# Antibody Fv variants against a Sphingomonadales RNA-binding protein

Target, an RNA-binding protein from Sphingomonadales: MRVDKFLWFTRLTKTRAMAQAVAAGGHMRIDGRVIDRAHINVAPGNVLSFPLHDRVRVIRIEALPVRRGPAPEARACYSDLSPPPVDGGLAGT

Starting Fv, with VH and VL each numbered sequentially: VH: QVQLVQSGSELKKPGASVRISCKASGYTFTYYNMNWVRQAPGQGLEWMGWINTYTGTPTYAQAFTGRFVFSLDTSVNTAYLQINSLEAGDTAVYYCARPLTLVNDAPGYWGQGTLVTVSS VL: QSALTQPPSASGSPGQSVTISCTGTSSDGRRLSYVSWYQQHPGSAPKLIIYEAKKRPSGVPDRFSGSKSGNTASLTVSGLQAEDEADYYCSSPLNLDYDVFGGGTKLTVL

A model of the two together, with the target as the first chain:
């Protein structure tokens, strides 16, 4: 599944345009490795890290969504591994 | 504190198999891929690949896509490297290594290494 | 292949600075922003001393510094001490699936 589609279907971004910008912006990592293309495929077990709204999100993919569904369905597709905001994760990596 | 403790040295004959263990402690095992790195005597470091510890899916560097098998036992936080049909050229120290952080893949925590000697 | 090229040896006297290069192909400039440097003493596992070209892990002295220009990454060891005598390796992602190590540099403190 494309990473930009994953971000949009799971409601990690509010729009397709934001999902594509986050995935292509040069700051997203899949399993610690930087990507610069929105069409890179992801799978369950991958750890995504990306800046969003002045913080770094770190998530593990649990399942691939089949649609942009309701928030509970979307939230079930990933686990949030991000520490609380005071950790400063992006600056400390 | 993060620790990776590897099994002891092995002396094997050509054609045999060996399995090296790497027991992890001090962190959530399934959060980080486990790297394997080879160093032949007097030689440099050679990245062999990694295994996703959540799914068990291995990725092998091209030179290691045959006789080398990565596996896990997540119930005991342990990664394994199995080498089948050992050859003299497999004589090396083998390291397991974990990424420094969740967001950086550079191996930052290393096992002590396991020497495998293949001798006829 | 996309090998990382390091000089096989380097040397300096106590208190001096030494720079070790790690050169990729002409197309490698972006991936060298993610270069890591490792120090290895005889009989020991490698130790990560620089990641992402210039960042130091906690506990690494600030006399170790990293930089990058074009397709070359550099490790500088300033204020050389006897304990800095070791093998040094650069490493970088080749792509999303693979890593590669440089051939290594033996640093001698005279």
């Amino acid at each position: 599944m494309r990473v930009d589609k994953f971000l949009w279907f799971t409601r990690l971004t509010k729009t397709r345009a934001m999902a594509q910008a986050v995935a292509a912006g040069g700051h997203m990592r899949i399993d610690g490795r930087v990507i610069d293309r929105a069409h890179i495929n992801v799978a369950p077990g991958n750890v995504l890290s990306f800046p969003l709204h002045d913080r770094v999100r770190v998530i593990r993919i649990e399942a691939l969504p089949v649609r942009r569904g309701p928030a509970p369905e979307a939230r079930a597709c990933y686990s949030d591994l991000s520490p609380p905001p005071v950790d400063g994760g992006l600056a400390g990596t | 504190q993060v620790q990776l403790v590897q099994s002891g040295s092995e002396l094997k004959k050509p054609g045999a198999s060996v399995r090296i263990s790497c027991k992890a402690s001090g962190y959530t095992f399934t959060y980080y891929n486990m790297n394997w790195v080879r160093q032949a005597p007097g030689q440099g470091l050679e990245w062999m690949g990694w295994i996703n510890t959540y799914t068990g899916t291995p990725t092998y560097a091209q030179a290691f896509t045959g006789r080398f098998v990565f596996s896990l036992d997540t119930s005991v936080n342990t990664a394994y490297l199995q080498i089948n049909s050992l050859e003299a050229g497999d004589t090396a120290v083998y390291y397991c290594a974990r990424p420094l952080t969740l967001v950086n893949d550079a191996p930052g925590y290393w096992g002590q290494g396991t020497l495998v000697t293949v001798s006829s | 292949q996309s090998a990382l090229t390091q000089p096989p040896s380097a040397s300096g006297s106590p208190g001096q600075s030494v720079t070790i290069s790690c050169t990729g192909t002409s197309s490698d400039g972006r991936r060298l922003s993610y270069v890591s440097w490792y120090q290895q003493h005889p009989g020991s596992a490698p130790k990560l001393i620089i990641y992402e070209a210039k960042k130091r892990p906690s506990g690494v002295p600030d006399r170790f510094s990293g930089s990058k220009s074009g397709n070359t990454a550099s490790l500088t060891v300033s204020g050389l001490q006897a304990e800095d005598e070791a093998d040094y390796y650069c490493s970088s992602p080749l792509n999303l699936d693979y890593d590669v190590f440089g051939g290594g540099t033996k640093l001698t403190v005279l």

All structures and changes in binding described here came from computation, not from experiment.

## The light chain and VH CDR-H3

The first variant was VL Y98->E, at a CDR-L3 tyrosine that only grazed target R33. It came out far behind the starting design in the prediction. The Fv could not be placed reliably on the target, a result the tyrosine's marginal contact did not explain.

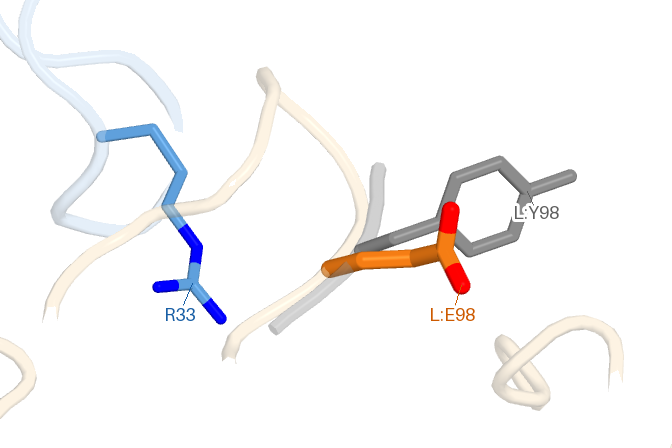
VL Y98->E near target R33, with the old side chain in gray, the new one in orange and target residues in blue. The close-ups each come from a single predicted structure, whose polar contacts are dashed; only those that persist from model to model count as bonds in the text.

VH L102->V + VL R30->K + VL E52->Q altered a leucine resting on target V58 and L81, along with residues that formed salt bridges to target D36 and R29, respectively. Computed binding fell sharply against the parent sequence, the best design so far. No dependable structure emerged. A shorter hydrophobic side chain, a reshaped cation or the lost negative charge could each have contributed.

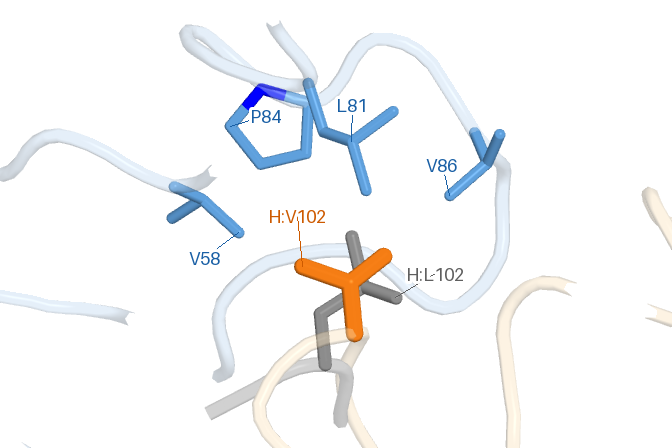
VH L102->V with target V58, L81, P84 and V86.

VL Y34->F removed the hydroxyl from a CDR-L1 tyrosine lying against target V34. The modelled interaction got much weaker, and the binding geometry became uncertain. Since the ring remained, the hydroxyl probably mattered, although it had no identified hydrogen-bond partner on the target.

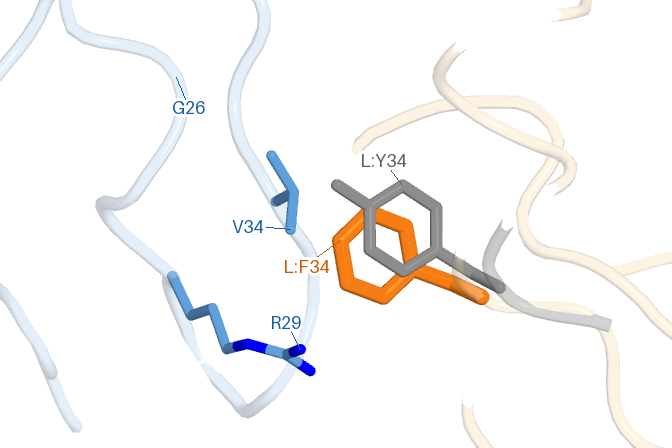
VL Y34->F with target G26, R29 and V34.

VH T101->D put a charge at a CDR-H3 position that had no persistent contact with the target. This variant came out behind in the prediction. Its placement was unreliable, and no lost contact accounted for the decline.

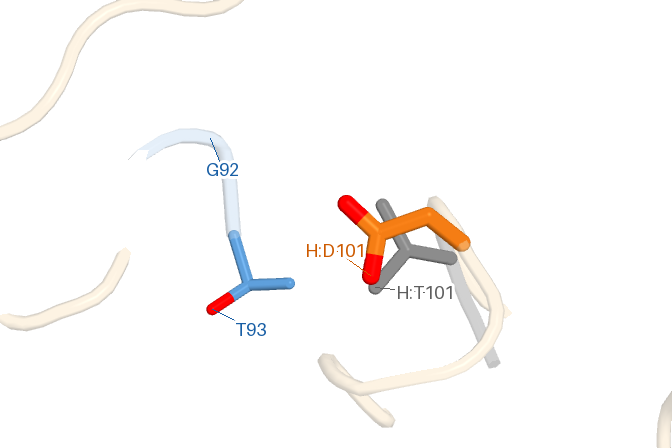
VH T101->D, overlaid on the parent's pose, with target G92 and T93.

## Around target R29, D31 and R33

Next came VH V103->I + VH D105->P + VL L96->S. VH V103 had touched target S49 and hydrogen-bonded through its backbone to R29, while VH D105 lay against target G32 and formed a salt bridge with R33. VL L96 covered target R33, I35 and I40, with a backbone hydrogen bond to R33. The combination was predicted to destabilize the complex severely, leaving no trustworthy model. Serine would cover the isoleucines poorly, but its effect was not isolated.

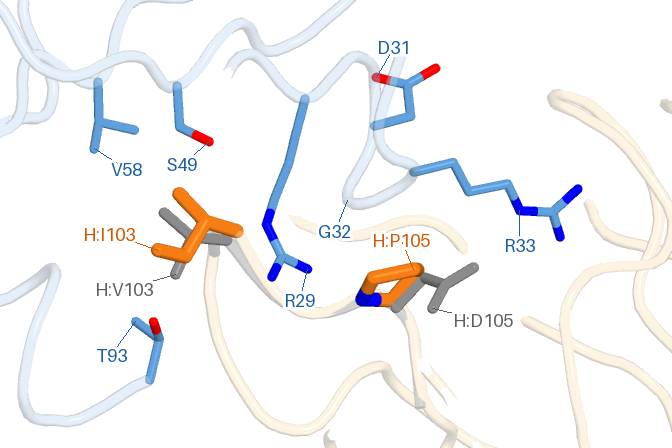
VH V103->I + VH D105->P, overlaid on the parent's pose, with target R29, D31, G32, R33, S49 and V58.

VH N33->Y enlarged a CDR-H1 residue that brushed target D31. Computed binding went far down, and the Fv found no well-defined position. The space beside D31 may have been too tight for an aromatic ring.

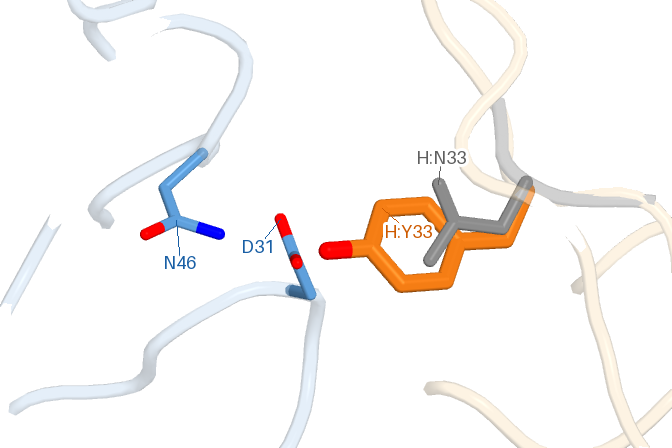
VH N33->Y, overlaid on the parent's pose, with target D31 and N46.

In VH D105->P + VL S33->N + VL D97->H, the VH aspartate was again the one touching target G32 and pairing with R33. VL S33 had no lasting target contact, and VL D97 hydrogen-bonded to target R33 through its backbone. The modelled interaction got stronger, and this variant became the parent sequence.

VH P105 stayed against target G32 without the salt bridge, VL N33 remained clear of the target, and VL H97 kept the backbone bond, which needs no particular side chain. Proline may have stiffened CDR-H3, though the gain belonged to the set as a whole.

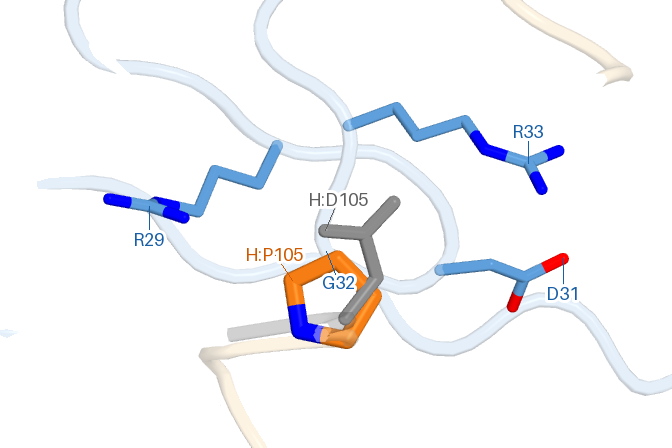
VH D105->P with target R29, D31, G32 and R33.

## The target's C-terminal segment and its surroundings

VH Y32->W + VH L100->M + VH T101->S changed a tyrosine that skimmed target P85 and D87, plus CDR-H3 residues with no steady hold on the target. The prediction put it far behind the new parent sequence. No convincing complex formed, and such sparse original contacts offered little explanation.

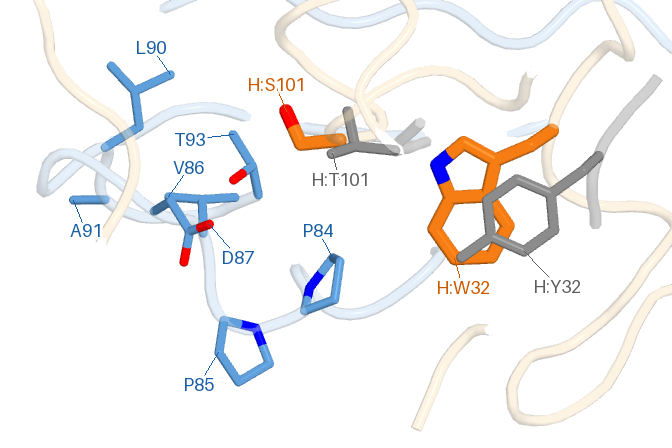
VH T101->S + VH Y32->W with target P84, P85, V86, D87, L90, A91 and T93.

VH Y32->F + VH L102->F + VL N95->K involved the same tyrosine, the leucine on target V58 and L81, and a CDR-L3 asparagine at the edge of target R33. The modelled interaction weakened greatly, with no reliable arrangement of the partners. Phenylalanine might have crowded the leucine's site, or lysine might have repelled R33.

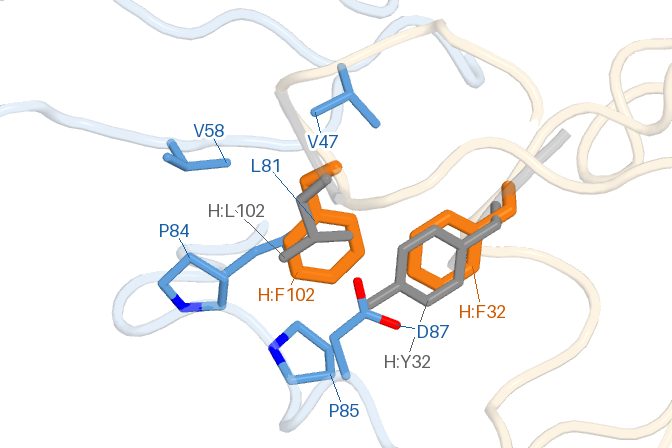
VH L102->F + VH Y32->F with target V47, V58, L81, P84, P85 and D87.

With VH L100->G + VH Y109->E, the leucine had made no regular target contact and the tyrosine had only just reached target D87. A large drop in computed binding followed, and the docking was uncertain. Glycine could have loosened CDR-H3, and glutamate could have brought like charges together near D87.

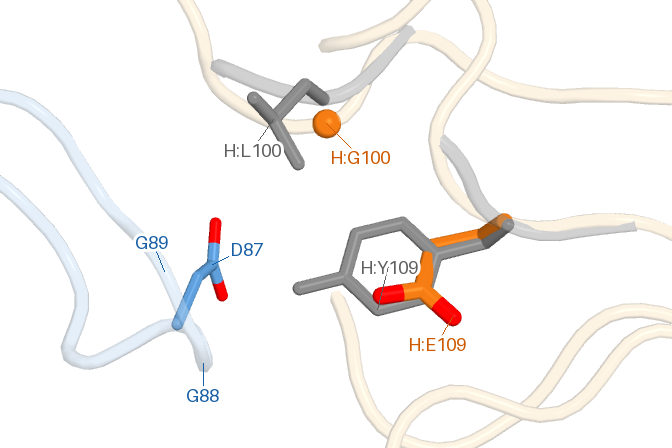
VH Y109->E + VH L100->G, overlaid on the parent's pose, with target D87, G88 and G89.

## The target's strands and the R29–D36 stretch

VH L102->I + VL Y34->R replaced the leucine on target V58 and L81 and the tyrosine on target V34. Together they were predicted to destabilize the complex strongly, and no credible structure resulted. Isoleucine branches closer to the backbone than leucine, while arginine would add positive charge near target R29. Every variant altering either position had lost, but only VL Y34 had been changed alone.

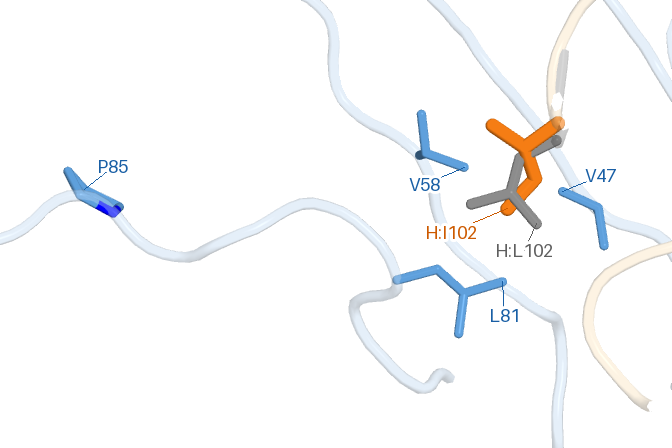
VH L102->I with target V47, V58, L81 and P85.

VL D99->Q neutralized a CDR-L3 aspartate that formed a salt bridge with target R33. It came out far behind in the prediction, without a settled binding mode. Glutamine can hydrogen-bond but cannot balance arginine's charge, which likely mattered with VH D105 already gone.

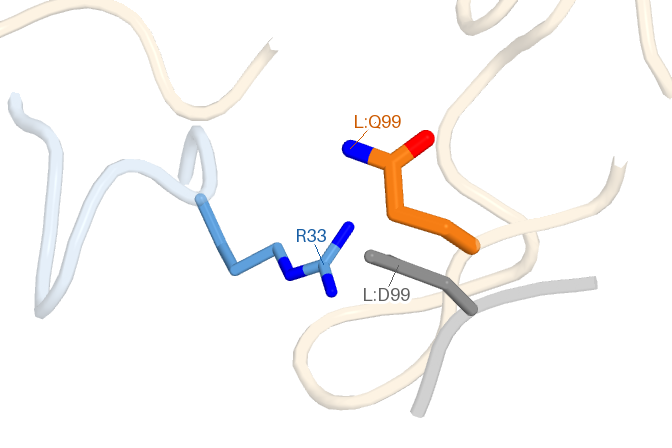
VL D99->Q with target R33.

VH V103->I + VL Y98->E revisited the valine that met target S49 and backbone-bonded to R29, and the tyrosine that grazed target R33. Computed binding went up, and both mutations entered the parent sequence.

VH I103 lacked the backbone bond but nestled against target R29, S49, V58 and G92, while VL E98 still hardly reached target R33. The extra methyl group may have filled the surface better, and glutamate may have offered some long-range attraction. Both mutations had appeared in losing variants, VL Y98->E on its own, so their value apparently depended on the surrounding sequence.

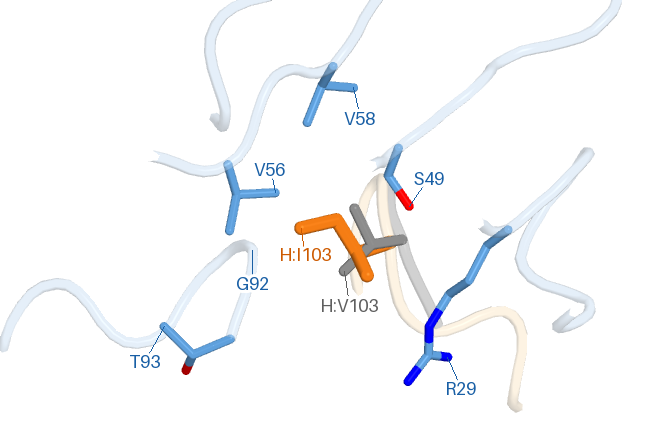
VH V103->I with target R29, S49, V56, V58, G92 and T93.

## CDR-H1, CDR-H2 and the neighboring loops

In VH Y31->W + VH Y32->A + VL L96->Y, VH Y31 had rested on target L81, and VH Y32 by then had no consistent contact. VL L96 had covered target I35 and I40 and backbone-bonded to R33. The modelled interaction got far weaker.

VH W31 shifted to target R60 and P85, and VH A32 met target L90. VL Y96 kept the isoleucine contacts but exchanged the R33 bond for one to target D36. Elsewhere, VH Y27 reached target L90, VH N33 bonded to target D31, and VH Y54 touched target P44. However, VH N52 lost its bond to target G45, VH Y54 its packing on target E62, and VH I103 its contact with target R29. The larger rings may have displaced the Fv, gaining new contacts at the expense of more useful ones.

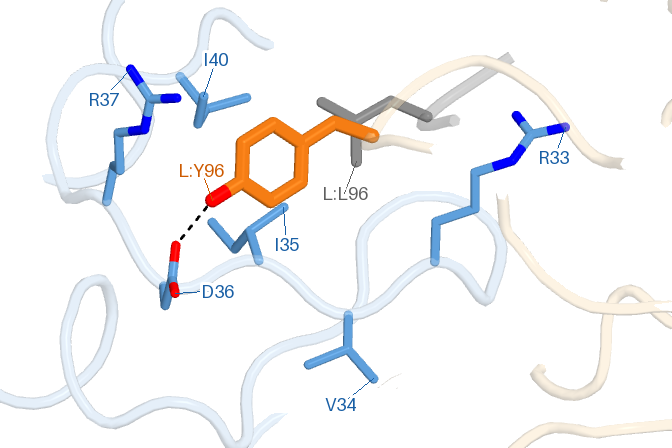
VL L96->Y with target R33, V34, I35, D36, R37 and I40.

VH N52->L replaced the CDR-H2 asparagine that hydrogen-bonded to the backbone of target G45. Computed binding dropped steeply, and the complex could not be modelled with confidence. Leucine is similar in size but has no amide, so the polar group was probably what this site needed.

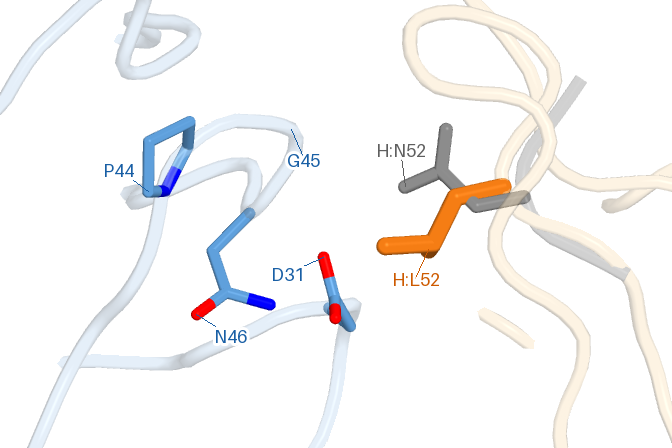
VH N52->L with target D31, P44, G45 and N46.

VH T101->D was tried again, on a parent sequence in which the threonine touched target A91. This time it was predicted to stabilize the complex, and it was kept. The aspartate made no sustained target contact, so contacts did not explain the gain. Its opposite effect on the starting design suggested an indirect role, perhaps in shaping the altered CDR-H3.

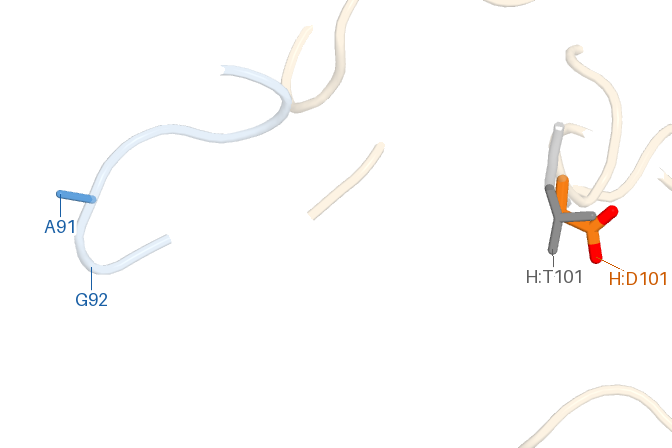
VH T101->D with target A91 and G92.

## What the predictions favor

The best design came out far ahead of the start in the prediction, with a confidently modelled interface. It carried VH T101->D + VH V103->I + VH D105->P + VL S33->N + VL D97->H + VL Y98->E.

Final sequence: VH: QVQLVQSGSELKKPGASVRISCKASGYTFTYYNMNWVRQAPGQGLEWMGWINTYTGTPTYAQAFTGRFVFSLDTSVNTAYLQINSLEAGDTAVYYCARPLDLINPAPGYWGQGTLVTVSS VL: QSALTQPPSASGSPGQSVTISCTGTSSDGRRLNYVSWYQQHPGSAPKLIIYEAKKRPSGVPDRFSGSKSGNTASLTVSGLQAEDEADYYCSSPLNLHEDVFGGGTKLTVL

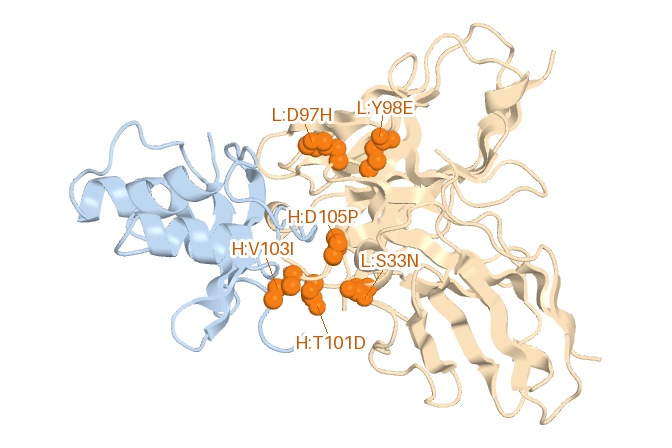
The final complex, with the target in pale blue, the binder in pale orange and side chains that differ from the start as orange spheres.

The predictions favored complementary charges along the target's R29–D36 stretch: VL D99 opposite R33, VL E52 opposite R29, and VL R30 opposite D36. Only VL D99 was tested alone. Target R33 was also held by the backbones of VL L96 and VL H97, and by VH W50, which covered target D31 as well.

Medium-sized aliphatic side chains suited the hydrophobic patches, with VH L102 on target L81, VH I103 on target V58 and R29, and VL L96 on target I35 and I40. VH P105 fitted against target G32. Tyrosines supplied further packing: VH Y31 on target L81, VL Y34 on target R29 and V34, and VH Y54 on target R60 and E62, with a hydrogen bond to the latter. The backbone of target G45 favored a polar partner, VH N52.

The clearest changes to avoid were neutralizing VL D99, removing the VL Y34 hydroxyl, making VH N52 hydrophobic and putting a bulky ring at VH N33. Replacements of VH L102 and VL L96 also fared badly, though always alongside other mutations. Peripheral positions such as VH 101 and VL 98 were predicted to accept acidic residues only in some backgrounds, so a loss there is worth retesting once nearby residues have changed.